# Shaping a nanobody against a WYL domain-containing protein

An isoleucine on a β-strand marks the site studied here, on a WYL domain-containing protein from Bacillaceae. Around it, nonpolar side chains lie alongside backbone groups available for hydrogen bonding.

The target sequence is: MNQLLEQYRVARIPIEMIYMANDGSITHRNIMALHINNKTMTAFCYLRQTKRTFLLENILSFRPLKKKYVNEVI

The starting nanobody is: QVQLVESGGGLVQPGGSLRLSCAASGFFSSDDVMIWVRQAPGKGPEWIAYIEPEVSSIRDDSTKGRFTISRDNAKNTLYLQMTSLKPEDTALYYCARTRWGGGGFEYRGPGTQVTVSS

Predicted complex (target, then binder):
């Protein structure tokens, strides 16, 4: 899991992810990973236009952001 | 309109098994993700498992290989098979639906109670 996220971070590939927030809500996020350690990922959140820290354990699934959504994030 | 209704909870002895169901109204698409989440008394919510049309995943750290997620597309029903149940598994179990692409609202059901006690 962390190895694939790190590959996307190094390649500067934007990703979309399904994430469980602290209140238990399941959310979709578009992000650019900036820093990853063994517990957290710091990423630029395109919706909020700010850096956010995410718990790795609450990332359910992620994939590269499809081309058709690139304009929404950049 | 999307509705999710969970069933199959109840009181069970330690070591027992339960199969939870989540009946969904409406149709799945290739961008839909279905998730089981639980919330124990006094604790924060914990995702258990999720499934996409072609792919599934189970959280290993809390279930330790005791839970299996599956779905029946013909019935629009999501399942969670639980075995070797422990008192620590006591919680409200609910299912949730979201989708890739960011266009849909999250939908969740009211939950079904699972109580593991002698």
């Amino acid at each position: 899991m962390n190895q694939l996220l790190e590959q996307y971070r190094v390649a500067r590939i934007p990703i979309e992810m399904i994430y469980m927030a602290n209140d238990g809500s399941i959310t979709h996020r578009n992000i650019m990973a900036l820093h990853i350690n063994n517990k957290t990922m710091t990423a630029f959140c395109y919706l909020r236009q700010t850096k956010r820290t995410f718990l790795l354990e609450n990332i359910l699934s992620f994939r590269p952001l499809k081309k058709k959504y690139v304009n929404e994030v950049i | 309109q999307v509705q999710l209704v969970e069933s199959g909870g109840g009181l069970v002895q330690p070591g027992g098994s339960l199969r939870l169901s989540c009946a969904a109204s409406g149709f799945f698409s290739s961008d839909d993700v279905m998730i089981w989440v639980r919330q124990a008394p006094g604790k924060g919510p914990e995702w258990i498992a999720y499934i996409e049309p072609e792919v599934s995943s189970i959280r290993d750290d809390s279930t330790k290989g005791r839970f299996t997620i599956s779905r029946d597309n013909a019935k629009n029903t999501l399942y969670l098979q639980m075995t070797s149940l422990k008192p620590e598994d006591t919680a409200l179990y609910y299912c949730a639906r979201t989708r890739w692409g960011g266009g849909g609202f999250e939908y969740r059901g009211p939950g079904t109670q699972v109580t593991v006690s002698s």

However plausible they seem, all structures and binding effects described here are computed, not measured. Residues are numbered sequentially along each chain, without an antibody scheme.

At the start, the binder's CDR3 loop lays Trp100 across target Glu16, Met17, Ile18, His28, Ser61, Phe62 and Arg63. Its CDR1 residue Ile35 bridges target Ile26 and Leu60, while its framework residue Trp47 rests against target Met20 and Leu60. Each design makes two substitutions in the running best, initially this nanobody, and is compared with it.

## Design 1

Tyr50Arg with Gly101Leu is predicted to diminish binding. Beforehand, Tyr50 in CDR2 lies against target Leu60 and Ser61, and the backbone of Gly101 in CDR3 hydrogen-bonds to target Glu16 and His28. The variant cannot be placed reliably, so a charge beside leucine and crowding of the loop remain only possible explanations.

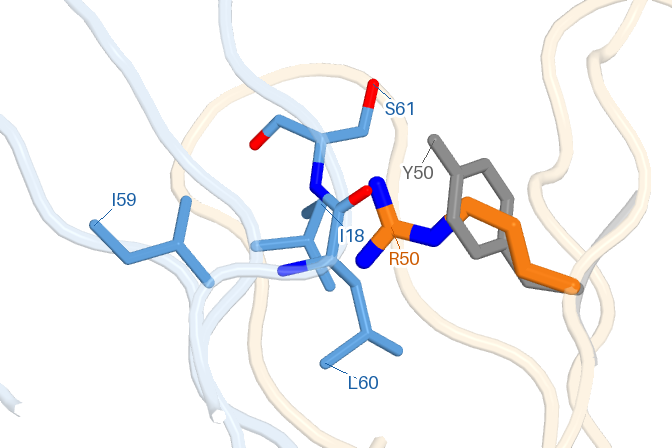
Tyr50Arg laid onto the earlier pose, with the old side chain gray, the new one orange, and target Ile18, Ile59, Leu60 and Ser61 blue. Only one of the repeated predictions is pictured each time, with dashes for its possible hydrogen bonds; the description keeps to bonds found in a majority of the models.

## Design 2

Arg59Trp and Thr98Ser are also predicted to diminish binding. The CDR2 arginine hydrogen-bonds to the backbone of target Glu57, and the CDR3 threonine touches target Ile18 and Ile26. No dependable complex emerges, but losing either that bond or threonine's methyl group could be costly.

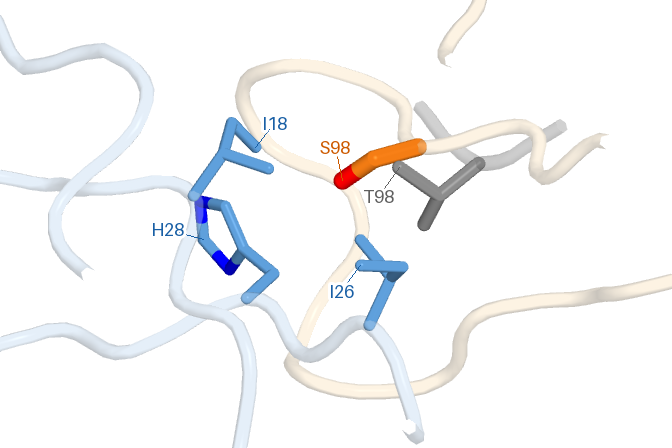
Thr98Ser beside target Ile18, Ile26 and His28.

## Design 3

Asp31Pro with Thr98Val leaves predicted binding about the same. In CDR1, proline gives up only a glancing approach to target Arg63 and Lys66. Valine, shaped much like threonine, preserves the contacts with target Ile18 and Ile26. The starting nanobody remains the running best.

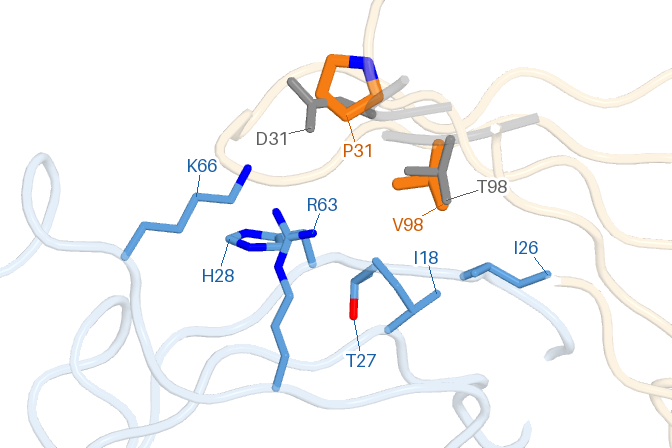
Thr98Val and Asp31Pro with target Ile18, Ile26, Thr27, His28, Arg63 and Lys66.

## Design 4

Tyr50Phe with Thr98Ile is predicted to boost binding, and both are carried forward. Phenylalanine still covers target Leu60, although it loses tyrosine's hydrogen bond to that residue's backbone. Isoleucine reaches beyond target Ile18 and Ile26 to Thr27 and His28. This broader nonpolar coverage plausibly helps, but the two contributions cannot be separated.

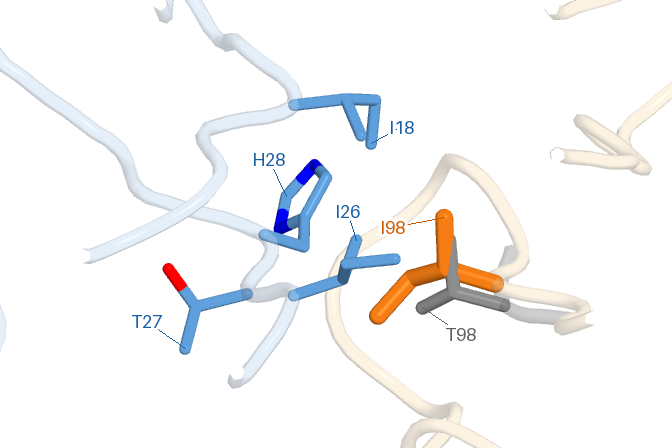
Thr98Ile against target Ile18, Ile26, Thr27 and His28.

## Design 5

Ile98Asn and Arg99Tyr make little difference to predicted binding. Asparagine trades isoleucine's packing for a hydrogen bond to the backbone of target Ile26, while binder position 99 stays marginal. New contacts, including binder Val33 with target Ile18 and binder Val37 with target Ile26, may compensate.

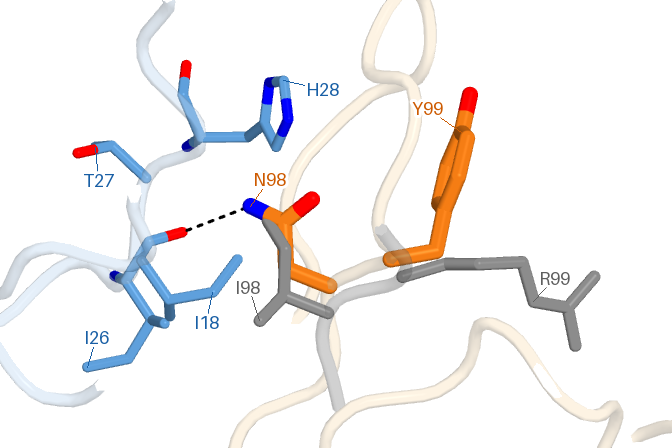
Ile98Asn and Arg99Tyr near target Ile18, Ile26, Thr27 and His28.

## Design 6

Ile35Tyr with Trp100Asn is predicted to diminish binding sharply. No trustworthy pose is available to show why. A small amide probably cannot replace the indole spread between target Ile18, His28 and Arg63, and tyrosine may be too bulky for the space over target Ile26 and Leu60.

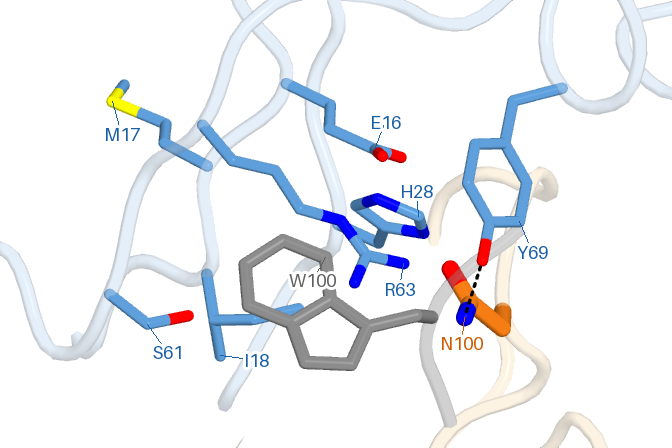
Trp100Asn among target Glu16, Met17, Ile18, His28, Ser61, Arg63 and Tyr69.

## Design 7

Combining Ile35Asp with Gly102Ala is predicted to diminish binding greatly. Gly102 in CDR3 only grazes target His28, whereas binder Ile35 occupies a nonpolar spot where burying a carboxylate should be expensive. That reading is tentative, since the pose is uncertain and alanine might also disturb the loop.

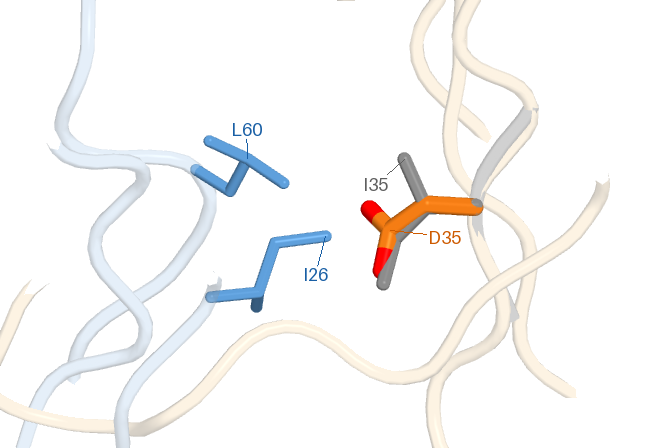
Ile35Asp laid onto the earlier pose, beside target Ile26 and Leu60.

## Design 8

With Ile98Val and Glu106Lys, predicted binding is essentially unchanged. Valine reaches the same target residues as isoleucine. Lysine, further along CDR3, abandons glutamate's packing and hydrogen bond at target Ile26, perhaps offset by binder Ala96 meeting that residue and binder Tyr94 bonding to the backbone of target Gly24.

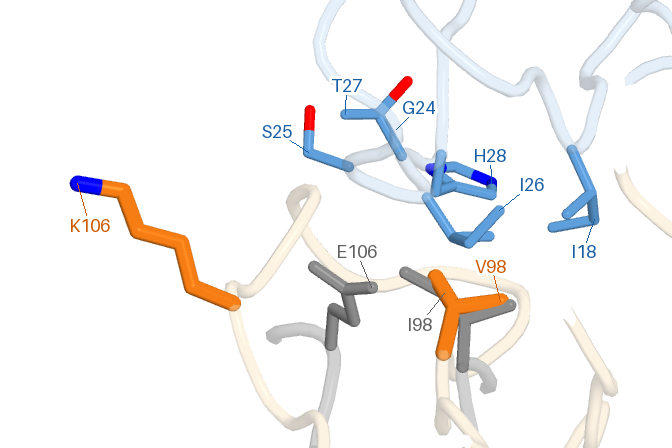
Ile98Val and Glu106Lys with target Ile18 and Gly24 through His28.

## Design 9

Met34Glu and Ser56Pro together are predicted to boost binding, giving a new running best. Neither position, in CDR1 and CDR2 respectively, holds a persistent contact with the target before or after. The contacts therefore do not explain the gain, though an effect on loop shape is conceivable.

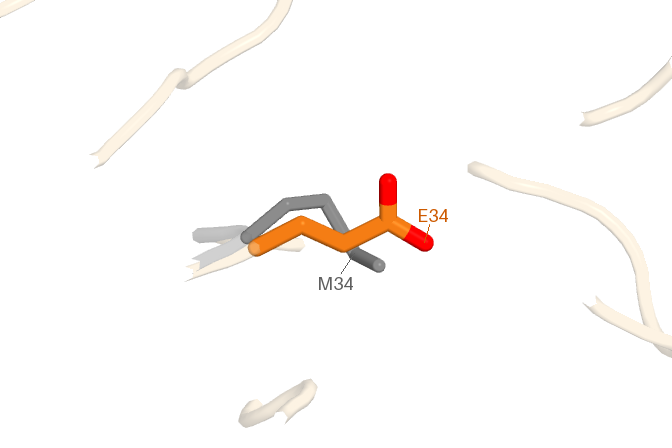
Met34Glu, with no target residue close enough to draw.

## Design 10

Ala96Met with Gly102Trp is predicted to diminish binding. Methionine adds CDR3 packing against target Ile26, but tryptophan loses the backbone hydrogen bond that glycine makes to target His28 in the running best. The salt bridge from binder Arg59 to target Glu57 also disappears. These losses may outweigh the gains, which include a salt bridge from binder Asp31 to target Arg63.

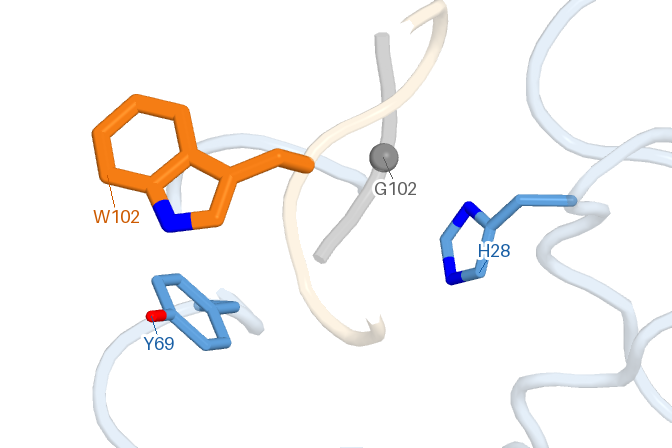
Gly102Trp near target His28 and Tyr69.

## Design 11

Pro53Asp and Glu54Asp are predicted to boost binding, and both enter the running best. These CDR2 positions make no lasting target contact in either form, and nearby binder Phe50 actually loses a contact with target Ser61. The interface offers no clear explanation.

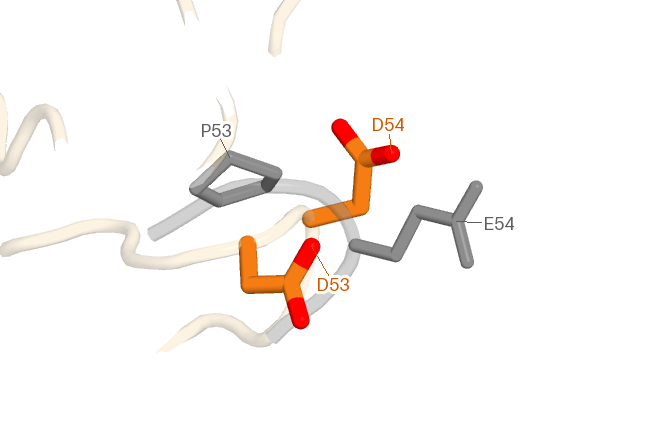
Pro53Asp and Glu54Asp, with no target residue within drawing range.

## Design 12

Introducing Phe50Tyr and Gly101Ala is predicted to diminish binding. The restored hydroxyl bonds to the backbone of target Leu60, but alanine loses glycine's light touch on target Glu16 and His28, and binder Ile98 slips off that histidine. Even a methyl group may unsettle this part of CDR3, although tyrosine could share responsibility.

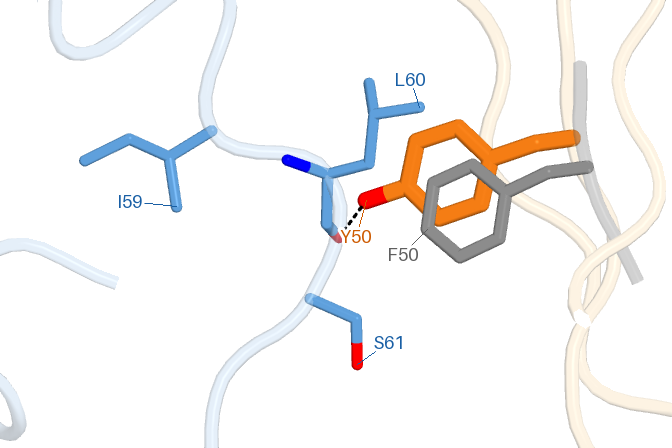
Phe50Tyr beside target Ile59, Leu60 and Ser61.

## Design 13

Phe50Ser with Glu106Ala leaves predicted binding roughly level. Serine no longer reaches target Leu60, while alanine holds target Ile26 through packing and a hydrogen bond between backbones, which needs no long side chain. New backbone bonds from binder Gly103 and Gly104 to target His28 may make up for the missing ring.

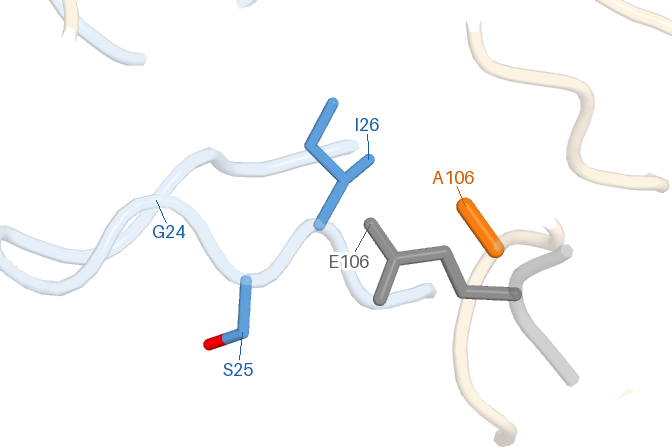
Glu106Ala alongside target Gly24, Ser25 and Ile26.

## Design 14

After Trp100Tyr and Glu106Asp, predicted binding scarcely moves. Tyrosine covers most of tryptophan's footprint and adds hydrogen bonds to target Ser61 and the backbone of target Phe62. Aspartate keeps hold of target Ile26. Another aromatic ring thus appears able to serve at binder position 100.

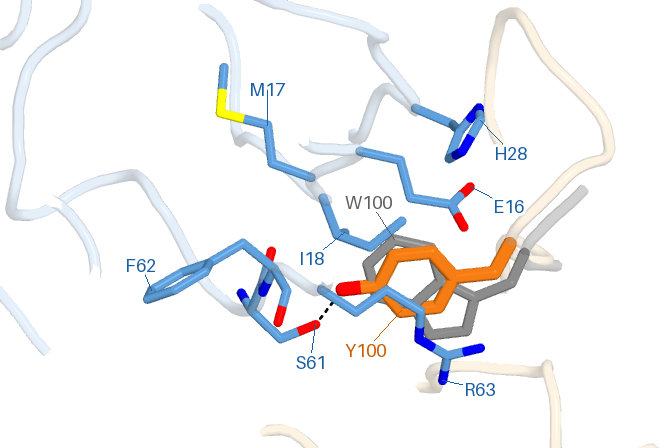
Trp100Tyr among target Glu16 through Ile18, His28 and Ser61 through Arg63.

## Design 15

Phe50His and Gly104Asn have no clear effect on predicted binding. Histidine keeps a ring against target Leu60 and adds a hydrogen bond to its backbone, which may merely repay the cost of shedding water. The CDR3 asparagine stays peripheral, brushing target Thr27 and His28.

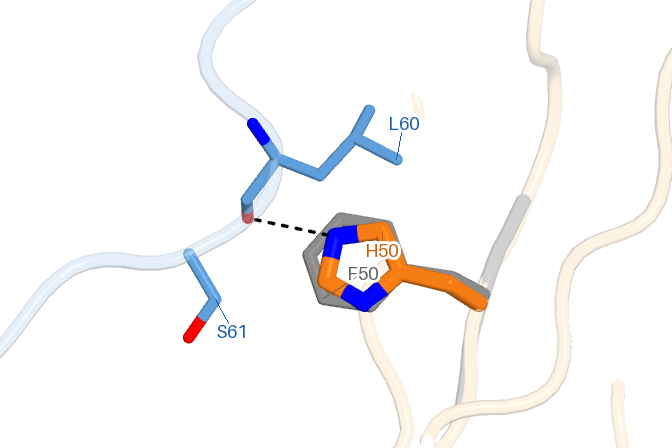
Phe50His beside target Leu60 and Ser61.

## Design 16

Pairing Phe50Tyr with Glu52Thr is predicted to diminish binding. Tyrosine again bonds to the backbone of target Leu60, but threonine in CDR2 merely rests against target Ser61, where glutamate forms a hydrogen bond. Losing the carboxylate, a good acceptor for serine's hydroxyl, is a plausible cause, though not an isolated one.

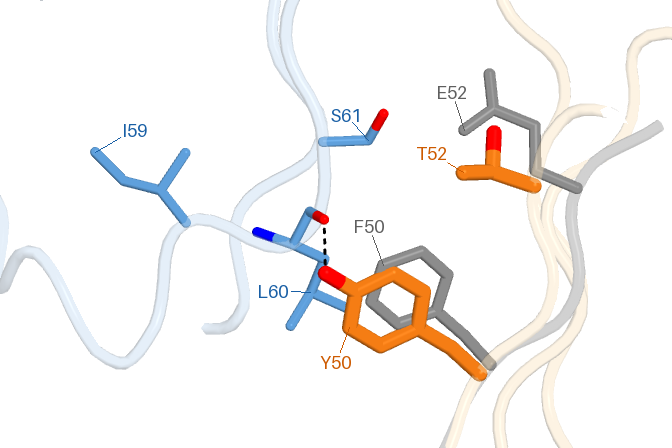
Phe50Tyr and Glu52Thr with target Ile59, Leu60 and Ser61.

## Design 17

Ile98Leu with Gly101Tyr is predicted to diminish binding severely. Leucine retains isoleucine's partners, and tyrosine gains a hydrogen bond to target Glu16 and packing against target Tyr69, while binder Glu106 loses touch with target Ser25. These contacts hardly explain so large a drop, which might reflect strain in CDR3.

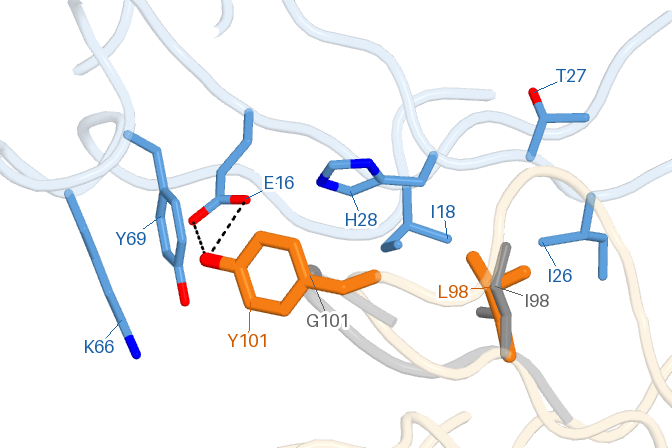
Ile98Leu and Gly101Tyr with target Glu16, Ile18, Ile26 through His28, Lys66 and Tyr69.

## Design 18

Glu52Asp with Gly102Pro is predicted to boost binding, replacing design 11 as the running best. Aspartate preserves the hydrogen bond to target Ser61 using a shorter side chain, and proline only skims target His28. With contacts so similar, reduced flexibility at either position is a possible explanation.

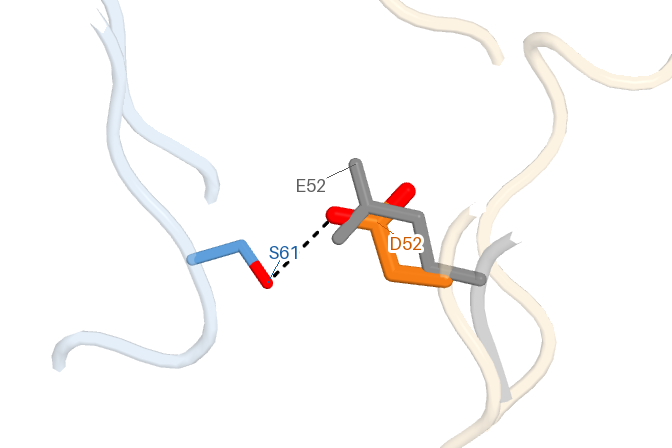
Glu52Asp beside target Ser61.

## Design 19

Phe50Met and Asp52His are predicted to diminish binding substantially. Together they remove the ring over target Leu60 and the carboxylate at target Ser61, and the resulting complex cannot be modelled with confidence. Because binder position 50 accepts serine and histidine in other pairings, suspicion leans toward position 52, without proof.

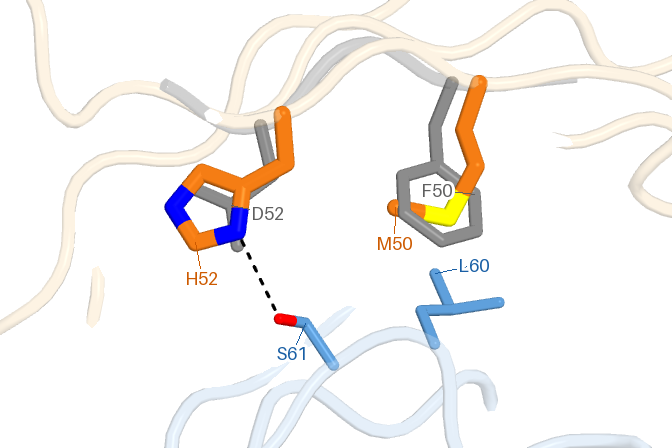
Phe50Met and Asp52His near target Leu60 and Ser61.

## What the target asks of a binder

Design 18 is the best overall, with predicted binding far better than at the start. It carries Met34Glu, Tyr50Phe, Glu52Asp, Pro53Asp, Glu54Asp, Ser56Pro, Thr98Ile and Gly102Pro.

Its sequence is: QVQLVESGGGLVQPGGSLRLSCAASGFFSSDDVEIWVRQAPGKGPEWIAFIDDDVPSIRDDSTKGRFTISRDNAKNTLYLQMTSLKPEDTALYYCARIRWGPGGFEYRGPGTQVTVSS

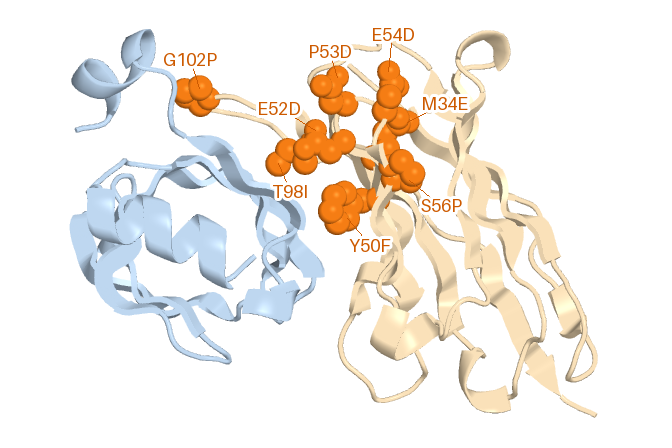
The final complex, with the target pale blue, the binder pale orange and side chains that differ from the start as orange spheres.

The predictions favor nonpolar coverage of target Ile18, Met20, Ile26 and Leu60, supplied by binder Ile35, Trp47, Phe50 and Ile98, together with a broad aromatic side chain, tryptophan or tyrosine, at position 100. Around this core, they favor keeping a carboxylate at binder position 52 for target Ser61, arginine at 59 for target Glu57, and glycine at 101 beside target His28. Binder position 106 is permissive, and positions 50 and 98 accept some polar replacements. Acidic residues and prolines in the loops also accompany predicted gains, for reasons the contacts leave open.

Because substitutions come in pairs, the warnings are inferences. The predictions argue against charge or bulk at binder position 35, a small polar residue at 100, any enlargement of Gly101, and loss of the acid at 52. Nor do they reward extra hydrogen bonds for their own sake: both designs that restore Tyr50 gain one, yet are predicted to diminish binding.